User: The target is threonylcarbamoyl-AMP synthase from Bacillota.
Target sequence: MKYRHYAPKAPVTVVRGEPEKTAEYIKDRLGKNTGIICFEEFADMFPGHAVESIGRSDDKETQARRVFDALRSFDSKDVTEIFAQCPDETGIGFATANRLKKAAGFHIIDLEI
Starting minibinder: NEEDELSEDFIEIYRVLREMFQTHPNREDLEDIREMIEELMEEINFNEREKRFLRRLLRMIGERLEQ

Modelled complex:
Amino acid sequence: MKYRHYAPKAPVTVVRGEPEKTAEYIKDRLGKNTGIICFEEFADMFPGHAVESIGRSDDKETQARRVFDALRSFDSKDVTEIFAQCPDETGIGFATANRLKKAAGFHIIDLEI
Amino acid sequence: NEEDELSEDFIEIYRVLREMFQTHPNREDLEDIREMIEELMEEINFNEREKRFLRRLLRMIGERLEQ
Repeated sequence: MKYRHYAPKAPVTVVRGEPEKTAEYIKDRLGKNTGIICFEEFADMFPGHAVESIGRSDDKETQARRVFDALRSFDSKDVTEIFAQCPDETGIGFATANRLKKAAGFHIIDLEI
Repeated sequence: NEEDELSEDFIEIYRVLREMFQTHPNREDLEDIREMIEELMEEINFNEREKRFLRRLLRMIGERLEQ
């Protein structure tokens, strides 16, 4: 494979931390054409922006199943950057989070340091 | 070496991985699923029975990728 992993054309930033805090961080940093990959309970926080929900913050199964399609969805949208909430990194969520981090080229904002 | 039970955490992980394998037939996704399994096996200390399930799934993915 020519590329290490599929990544959207727009740059992706992963935001690690408590779901409410990461959603607020993203909302405070919205640009003109920001896309968002977020947990379901925060999907209404970003009016006017392209939003892809990966399920509830406590539903790691749904997050894992949706992460591939969520990343691909932005190629058909007019976005200049993407922020993604990071799954809880235990169990299957470890693998889901790694997939997001790879798509972001490891551009990570960690709110818990 | 006992007949260890499959942990509840493993059962959920495996169910998700099996569903992803069955519903994502394209090559790029299958390669990503394989990598997810490999990363999980490196991170989580699965027992031998659990590892056998995951190795079987890895073989199934590998066979599909060779088609």
Structures and outcomes here are all computational estimates drawn from predicted interfaces; nothing has been measured. Round 1 is M20F + E35R. Classify it as affinity-enhancing, affinity-reducing or neutral.

Reply: In the starting binder, M20 on helix 1 packs against the target's A64, R65 and F68. E35 on helix 2 hydrogen-bonds to H5 and forms a salt bridge with K102. The pair is predicted to be strongly affinity-reducing, so the start remains the current lead. The model no longer places the interface with confidence, leaving no new contacts to read. One likely factor is that R35 puts a positive charge where an acid had paired with K102, though M20F may share the blame.

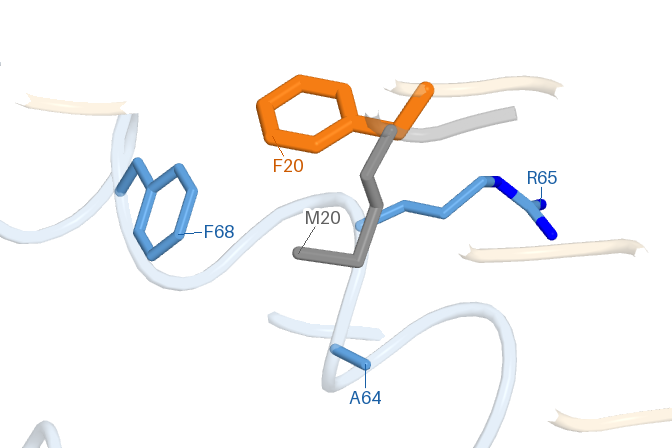
M20F laid onto the earlier design's pose, with the old side chain gray, the new one orange and target residues A64, R65 and F68 blue. Throughout, dashed lines are the polar contacts of just the one model drawn; the text counts only contacts that most of the models share.

User: Round 2 is E12H + E35D, on that same lead. Would it be worth keeping?

Reply: E12, on helix 1, sits close to the target's E61, and the two negative charges should repel. E35 holds H5 and K102, as before. Yes, binding is predicted to improve, and this variant becomes the current lead. H12 now hydrogen-bonds to E61, while D35 forms a salt bridge with R4 instead of its earlier contacts. Relief of the repulsion at E61 probably helps, but the mutations were not tested apart.

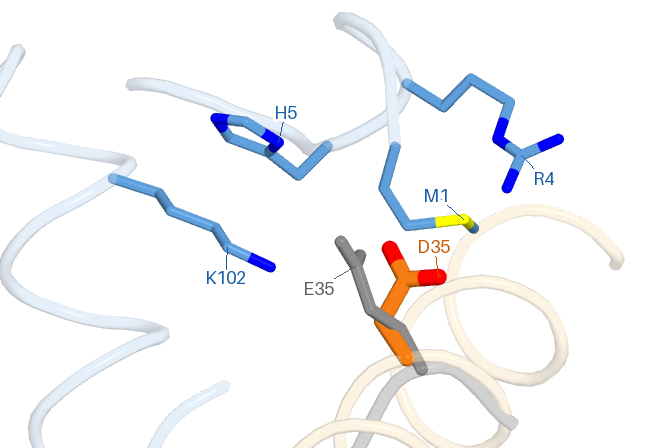
E35D, with target residues M1, R4, H5 and K102.

User: Round 3 is D29R + E31D. Is it a weaker or stronger partner?

Reply: Both sites are on helix 2. D29 packs on F68 and pairs with the target's R72; E31 makes only slight contact with R4. Weaker by a wide margin, the model suggests, and the lead is unchanged. R29 still touches F68 and gains a salt bridge with D69, but it now sits near the like-charged R72. M20 also loses A64 and R65. A positive charge beside R72 seems the likeliest problem.

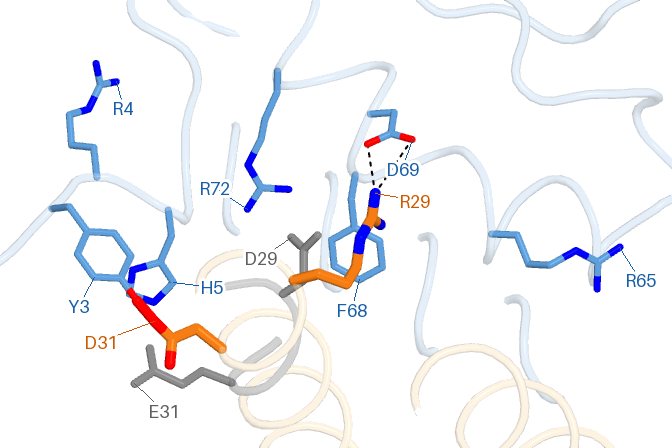
D29R and E31D, with target residues Y3, R4, H5, R65, F68, D69 and R72.

User: Round 4 is I13M + L40D. How would you classify it?

Reply: I13 on helix 1 packs on the target's G91 and I92. L40 on helix 2 covers I92, F94 and A95. The prediction is strongly affinity-reducing, and the variant is dropped. No dependable interface is modelled. L40D probably matters, since it puts a charge against a greasy surface, but I13M changed at the same time.

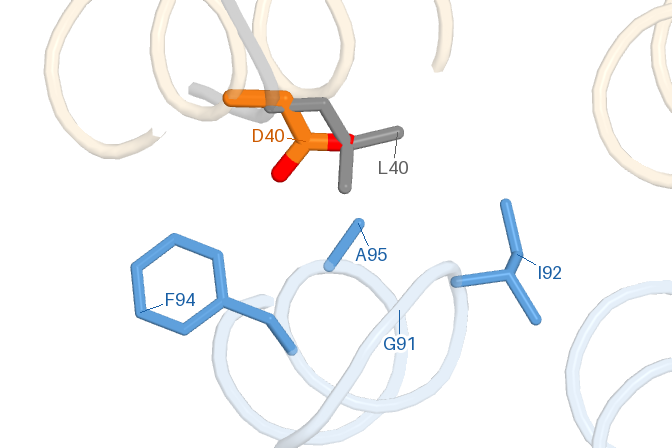
L40D laid onto the earlier design's pose, with target residues G91, I92, F94 and A95.

User: Round 5 is L6I + M20L. Worth keeping?

Reply: L6 lies in a loop with no steady target contact, while M20 still packs on A64, R65 and F68. Not especially; predicted binding barely changes, so the lead stays as it is. L20 keeps R65 and F68 but loses A64. Leucine is also hydrophobic and similar in size, which may be why so little shifts.

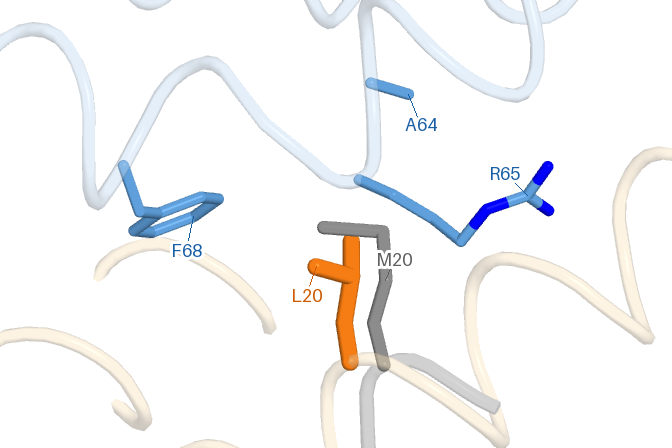
M20L, with target residues A64, R65 and F68.

User: Round 6 is M20D + R34Y. Weaker or stronger?

Reply: M20 has the same three contacts. R34, on helix 2, sits near the target's R4, a like charge. Much weaker, by the prediction, and the lead holds. The interface is again too uncertain to read. An acid at position 20 would lose the greasy contact with F68, a plausible cause, though R34Y came with it.

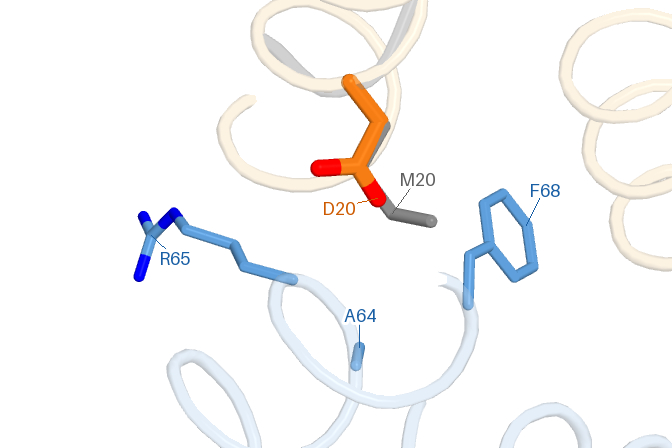
M20D laid onto the earlier design's pose, with target residues A64, R65 and F68.

User: Round 7 is N26R + E39D. Classify it.

Reply: N26, in the loop between the helices, only grazes R72. E39 on helix 2 hydrogen-bonds to the target's N98 and pairs with K102. This one is predicted to be affinity-enhancing and becomes the current lead. D39 keeps both of E39's contacts. R26 packs on R72 despite their like charges, H24 gains R65, including a hydrogen bond to its backbone, and D35 now packs on H5. H12 loses its hydrogen bond to E61. The new H24 contacts may contribute, but nothing here shows which mutation helps.

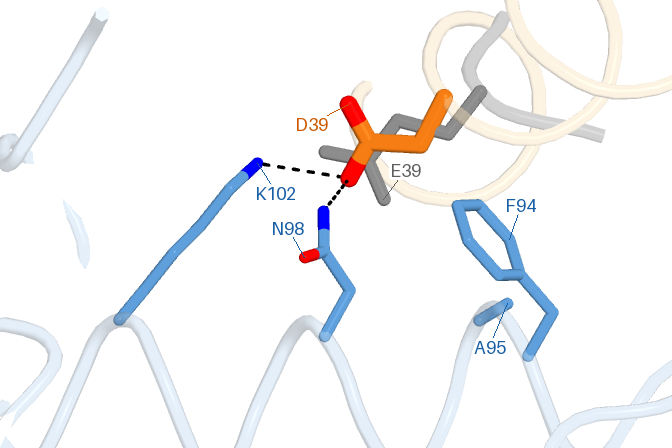
E39D, with target residues F94, A95, N98 and K102.

User: Round 8 is R26L + L40K, on the current lead. Is it worth keeping?

Reply: R26 packs on R72, and L40 packs on F94 and A95. No, binding is predicted to decline sharply, and the lead is kept. The model finds no reliable interface. As with L40D, a charged side chain at position 40 probably suits F94 and A95 poorly, though R26L could also contribute.

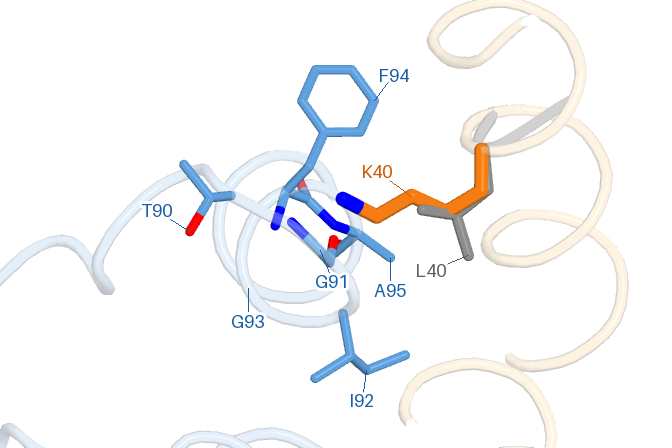
L40K laid onto the earlier design's pose, with target residues T90, G91, I92, G93, F94 and A95.

User: Round 9 is E28R + D35S. A weaker or stronger partner?

Reply: E28, at the start of helix 2, only brushes R72. D35 hydrogen-bonds to H5 and packs against it. Weaker, it's predicted, so neither mutation is carried forward. R28 has no steady contact, S35 trades H5 for a hydrogen bond to K102, and H24 loses R65 and F68. Both changes remove negative charge from a helix facing several basic target residues, which is a likely reason.

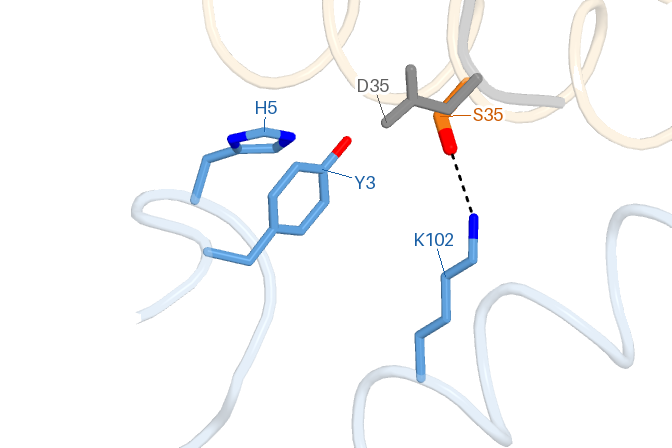
D35S, with target residues Y3, H5 and K102.

User: Round 10 is E19I + D32S. How does it classify?

Reply: E19 on helix 1 forms a salt bridge with R65. D32 on helix 2 does the same with R99 and also packs on F68. The variant is predicted to be strongly affinity-reducing; the lead stands. I19 packs on E61 and R65, and S32 keeps only F68. Losing two acids that paired with arginines is the probable cause, with their shares unknown.

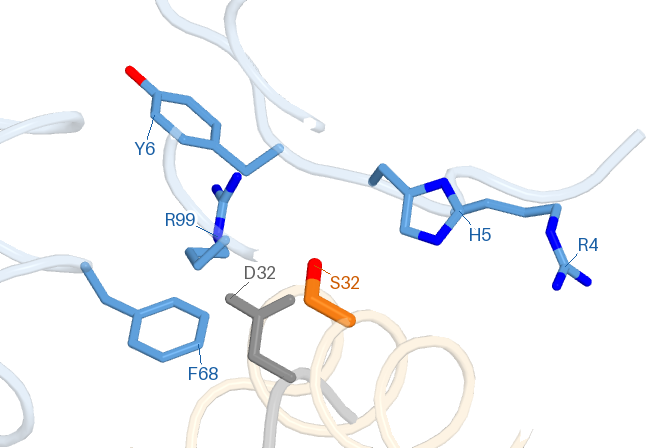
D32S, with target residues R4, H5, Y6, F68 and R99.

User: Round 11 is R15I + E43T. Would you keep it?

Reply: R15, on helix 1, has no steady target contact. E43, near the end of helix 2, packs on F94. No, predicted binding declines, and the lead is unchanged. T43 still touches F94, but L40 loses that residue and H24 loses R65. Threonine's smaller side chain may cover F94 less well, though the contacts explain the result only in part.

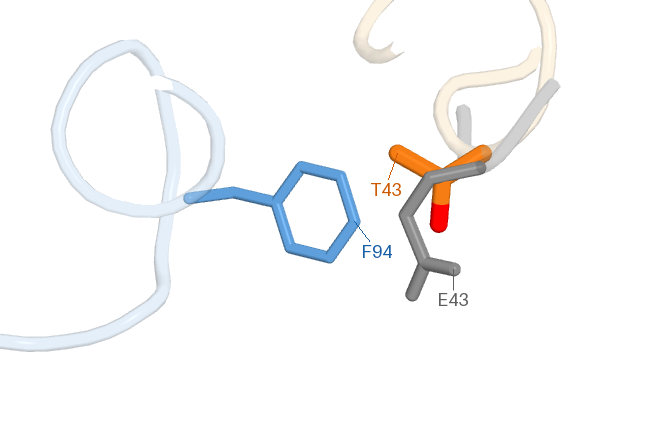
E43T, with target residue F94.

User: Round 12 is I33V + D39Y. Weaker or stronger?

Reply: I33 on helix 2 packs on F68; D39 holds N98 and K102. Far weaker, according to the prediction, so the lead remains. V33 keeps F68. Y39 packs on F94 and N98 but has no salt bridge with K102, while H24 loses R65 and L40 loses F94. The missing negative charge at position 39 is a reasonable suspect.

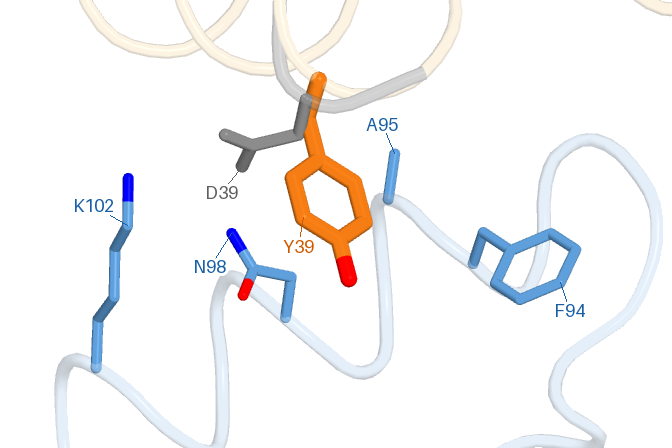
D39Y, with target residues F94, A95, N98 and K102.

User: Round 13 is D32Y + I33V. Classify it.

Reply: D32 packs on F68 and pairs with R99, and its neighbor I33 packs on F68. The prediction is strongly affinity-reducing, and the lead is retained. Y32 packs on V67, F68 and R99 and hydrogen-bonds to A64's backbone, yet V33 loses steady contact and M20 loses F68. Tyrosine's added contacts apparently don't make up for the lost charge pairing with R99.

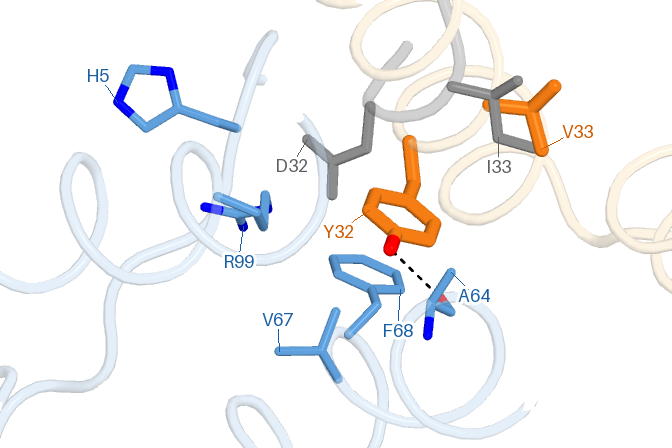
D32Y and I33V, with target residues H5, A64, V67, F68 and R99.

User: Round 14 is I33Y + L40F. Worth keeping?

Reply: I33 packs on F68, and L40 on F94 and A95. No, a large drop in binding is predicted, and the lead doesn't change. The modelled interface is too uncertain to describe. Both replacements are bulkier, so crowding is possible, but nothing shows which one matters.

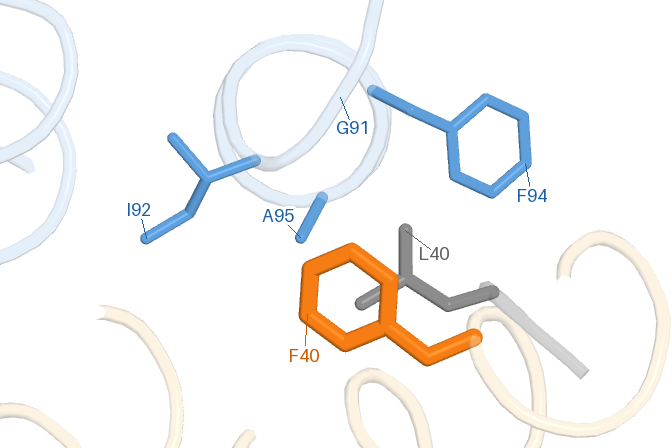
L40F, with target residues G91, I92, F94 and A95.

User: Round 15 is L17Y + E31Q. Is it weaker or stronger?

Reply: L17 on helix 1 packs on I92; E31 has no steady target contact. Much weaker, the model predicts, so the lead carries on unaltered. Y17 still packs on I92, and H12 regains its hydrogen bond to E61, but I13 loses G91 and H24 loses R65. Tyrosine's extra size may disturb the packing, though the contacts don't account for so large a drop.

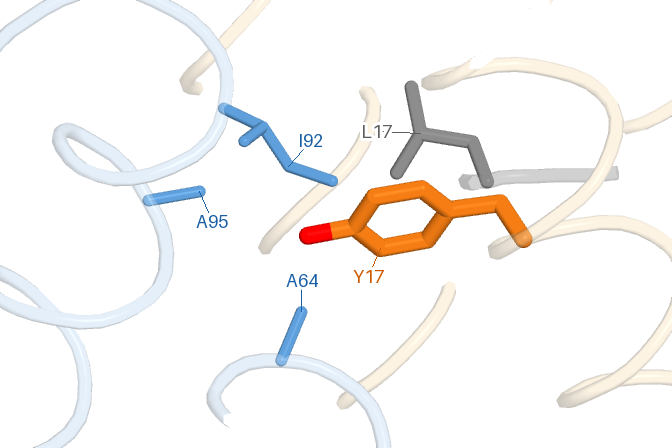
L17Y, with target residues A64, I92 and A95.

User: Round 16 is D29Q + D39H. How would you classify it?

Reply: D29 packs on F68 and pairs with R72, while D39 holds N98 and K102. It's predicted to be strongly affinity-reducing, and the lead stays. Q29 keeps only F68. H39 packs on F94 and N98, I44 gains F94, and H24 loses R65 and F68. Both salt bridges are gone, the likeliest reason.

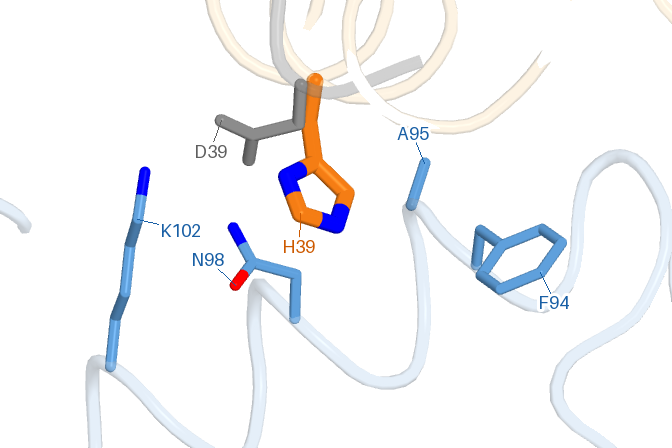
D39H, with target residues F94, A95, N98 and K102.

User: Round 17 is R15K + D32H. Would it be worth keeping?

Reply: R15 has no steady contact, and D32 packs on F68 and pairs with R99. No, binding is predicted to fall steeply, and the lead is kept. H32 packs on Y6, F68 and R99 and hydrogen-bonds to R99, but H24 loses R65 and F68. That hydrogen bond probably can't replace an acid's attraction to arginine.

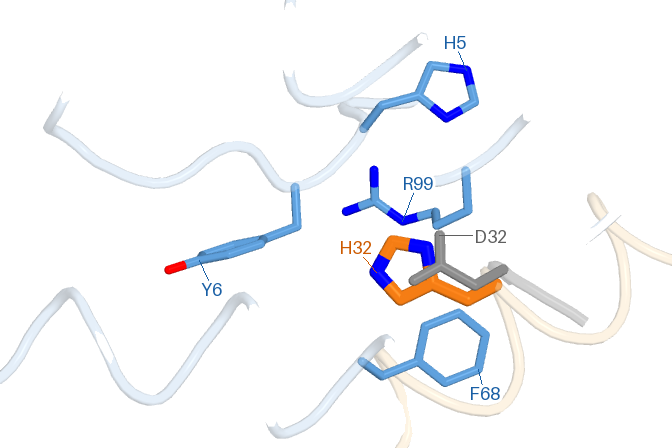
D32H, with target residues H5, Y6, F68 and R99.

User: Which design is best overall, and what does this target want from a binder?

Reply: The best is the round 7 lead, which carries E12H, N26R, E35D and E39D. It is predicted to bind far more strongly than the start.
Final design: NEEDELSEDFIHIYRVLREMFQTHPRREDLEDIRDMIEDLMEEINFNEREKRFLRRLLRMIGERLEQ

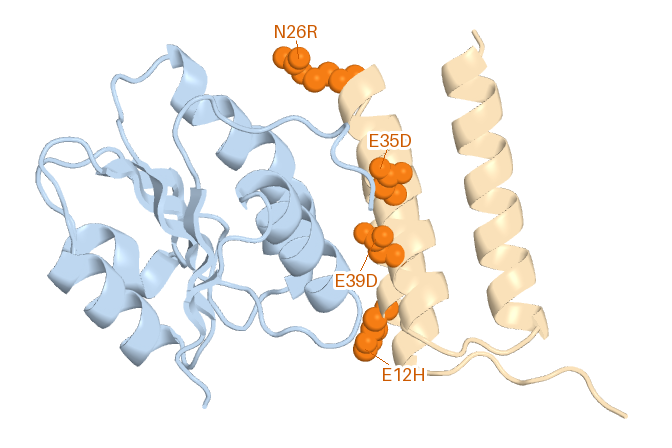
The whole final complex, target pale blue and binder pale orange, with the side chains that differ from the start as orange spheres.

The predictions favor two kinds of side chain. Helix 2 should present acids to the target's basic residues: D29 to R72, D32 to R99, D35 to H5, and D39 to K102 and N98. Every uncharged or basic replacement tried at these positions came out worse, though always alongside another mutation. E19, facing R65, appears to follow the same rule, on one paired test.

Between and beside those acids, the target wants compact hydrophobic residues. M20 covers A64, R65 and F68, and leucine there looks about as good. I13, V16 and L17 meet I92, I33 and M36 meet F68, and L40 meets F94 and A95. Position 40 seems strict: an acid, a lysine and a phenylalanine all came with large predicted losses. V16 and M36 were never varied, so their importance is inferred from contacts alone.

What to avoid, then, is positive charge facing R72 or K102, charge against the greasy patches, and probably extra bulk at positions 17, 33 and 40. An acid near E61 also looks unhelpful. R26 is a caution against applying charge rules too rigidly: it sits beside R72 in the best design, and its own effect was never isolated.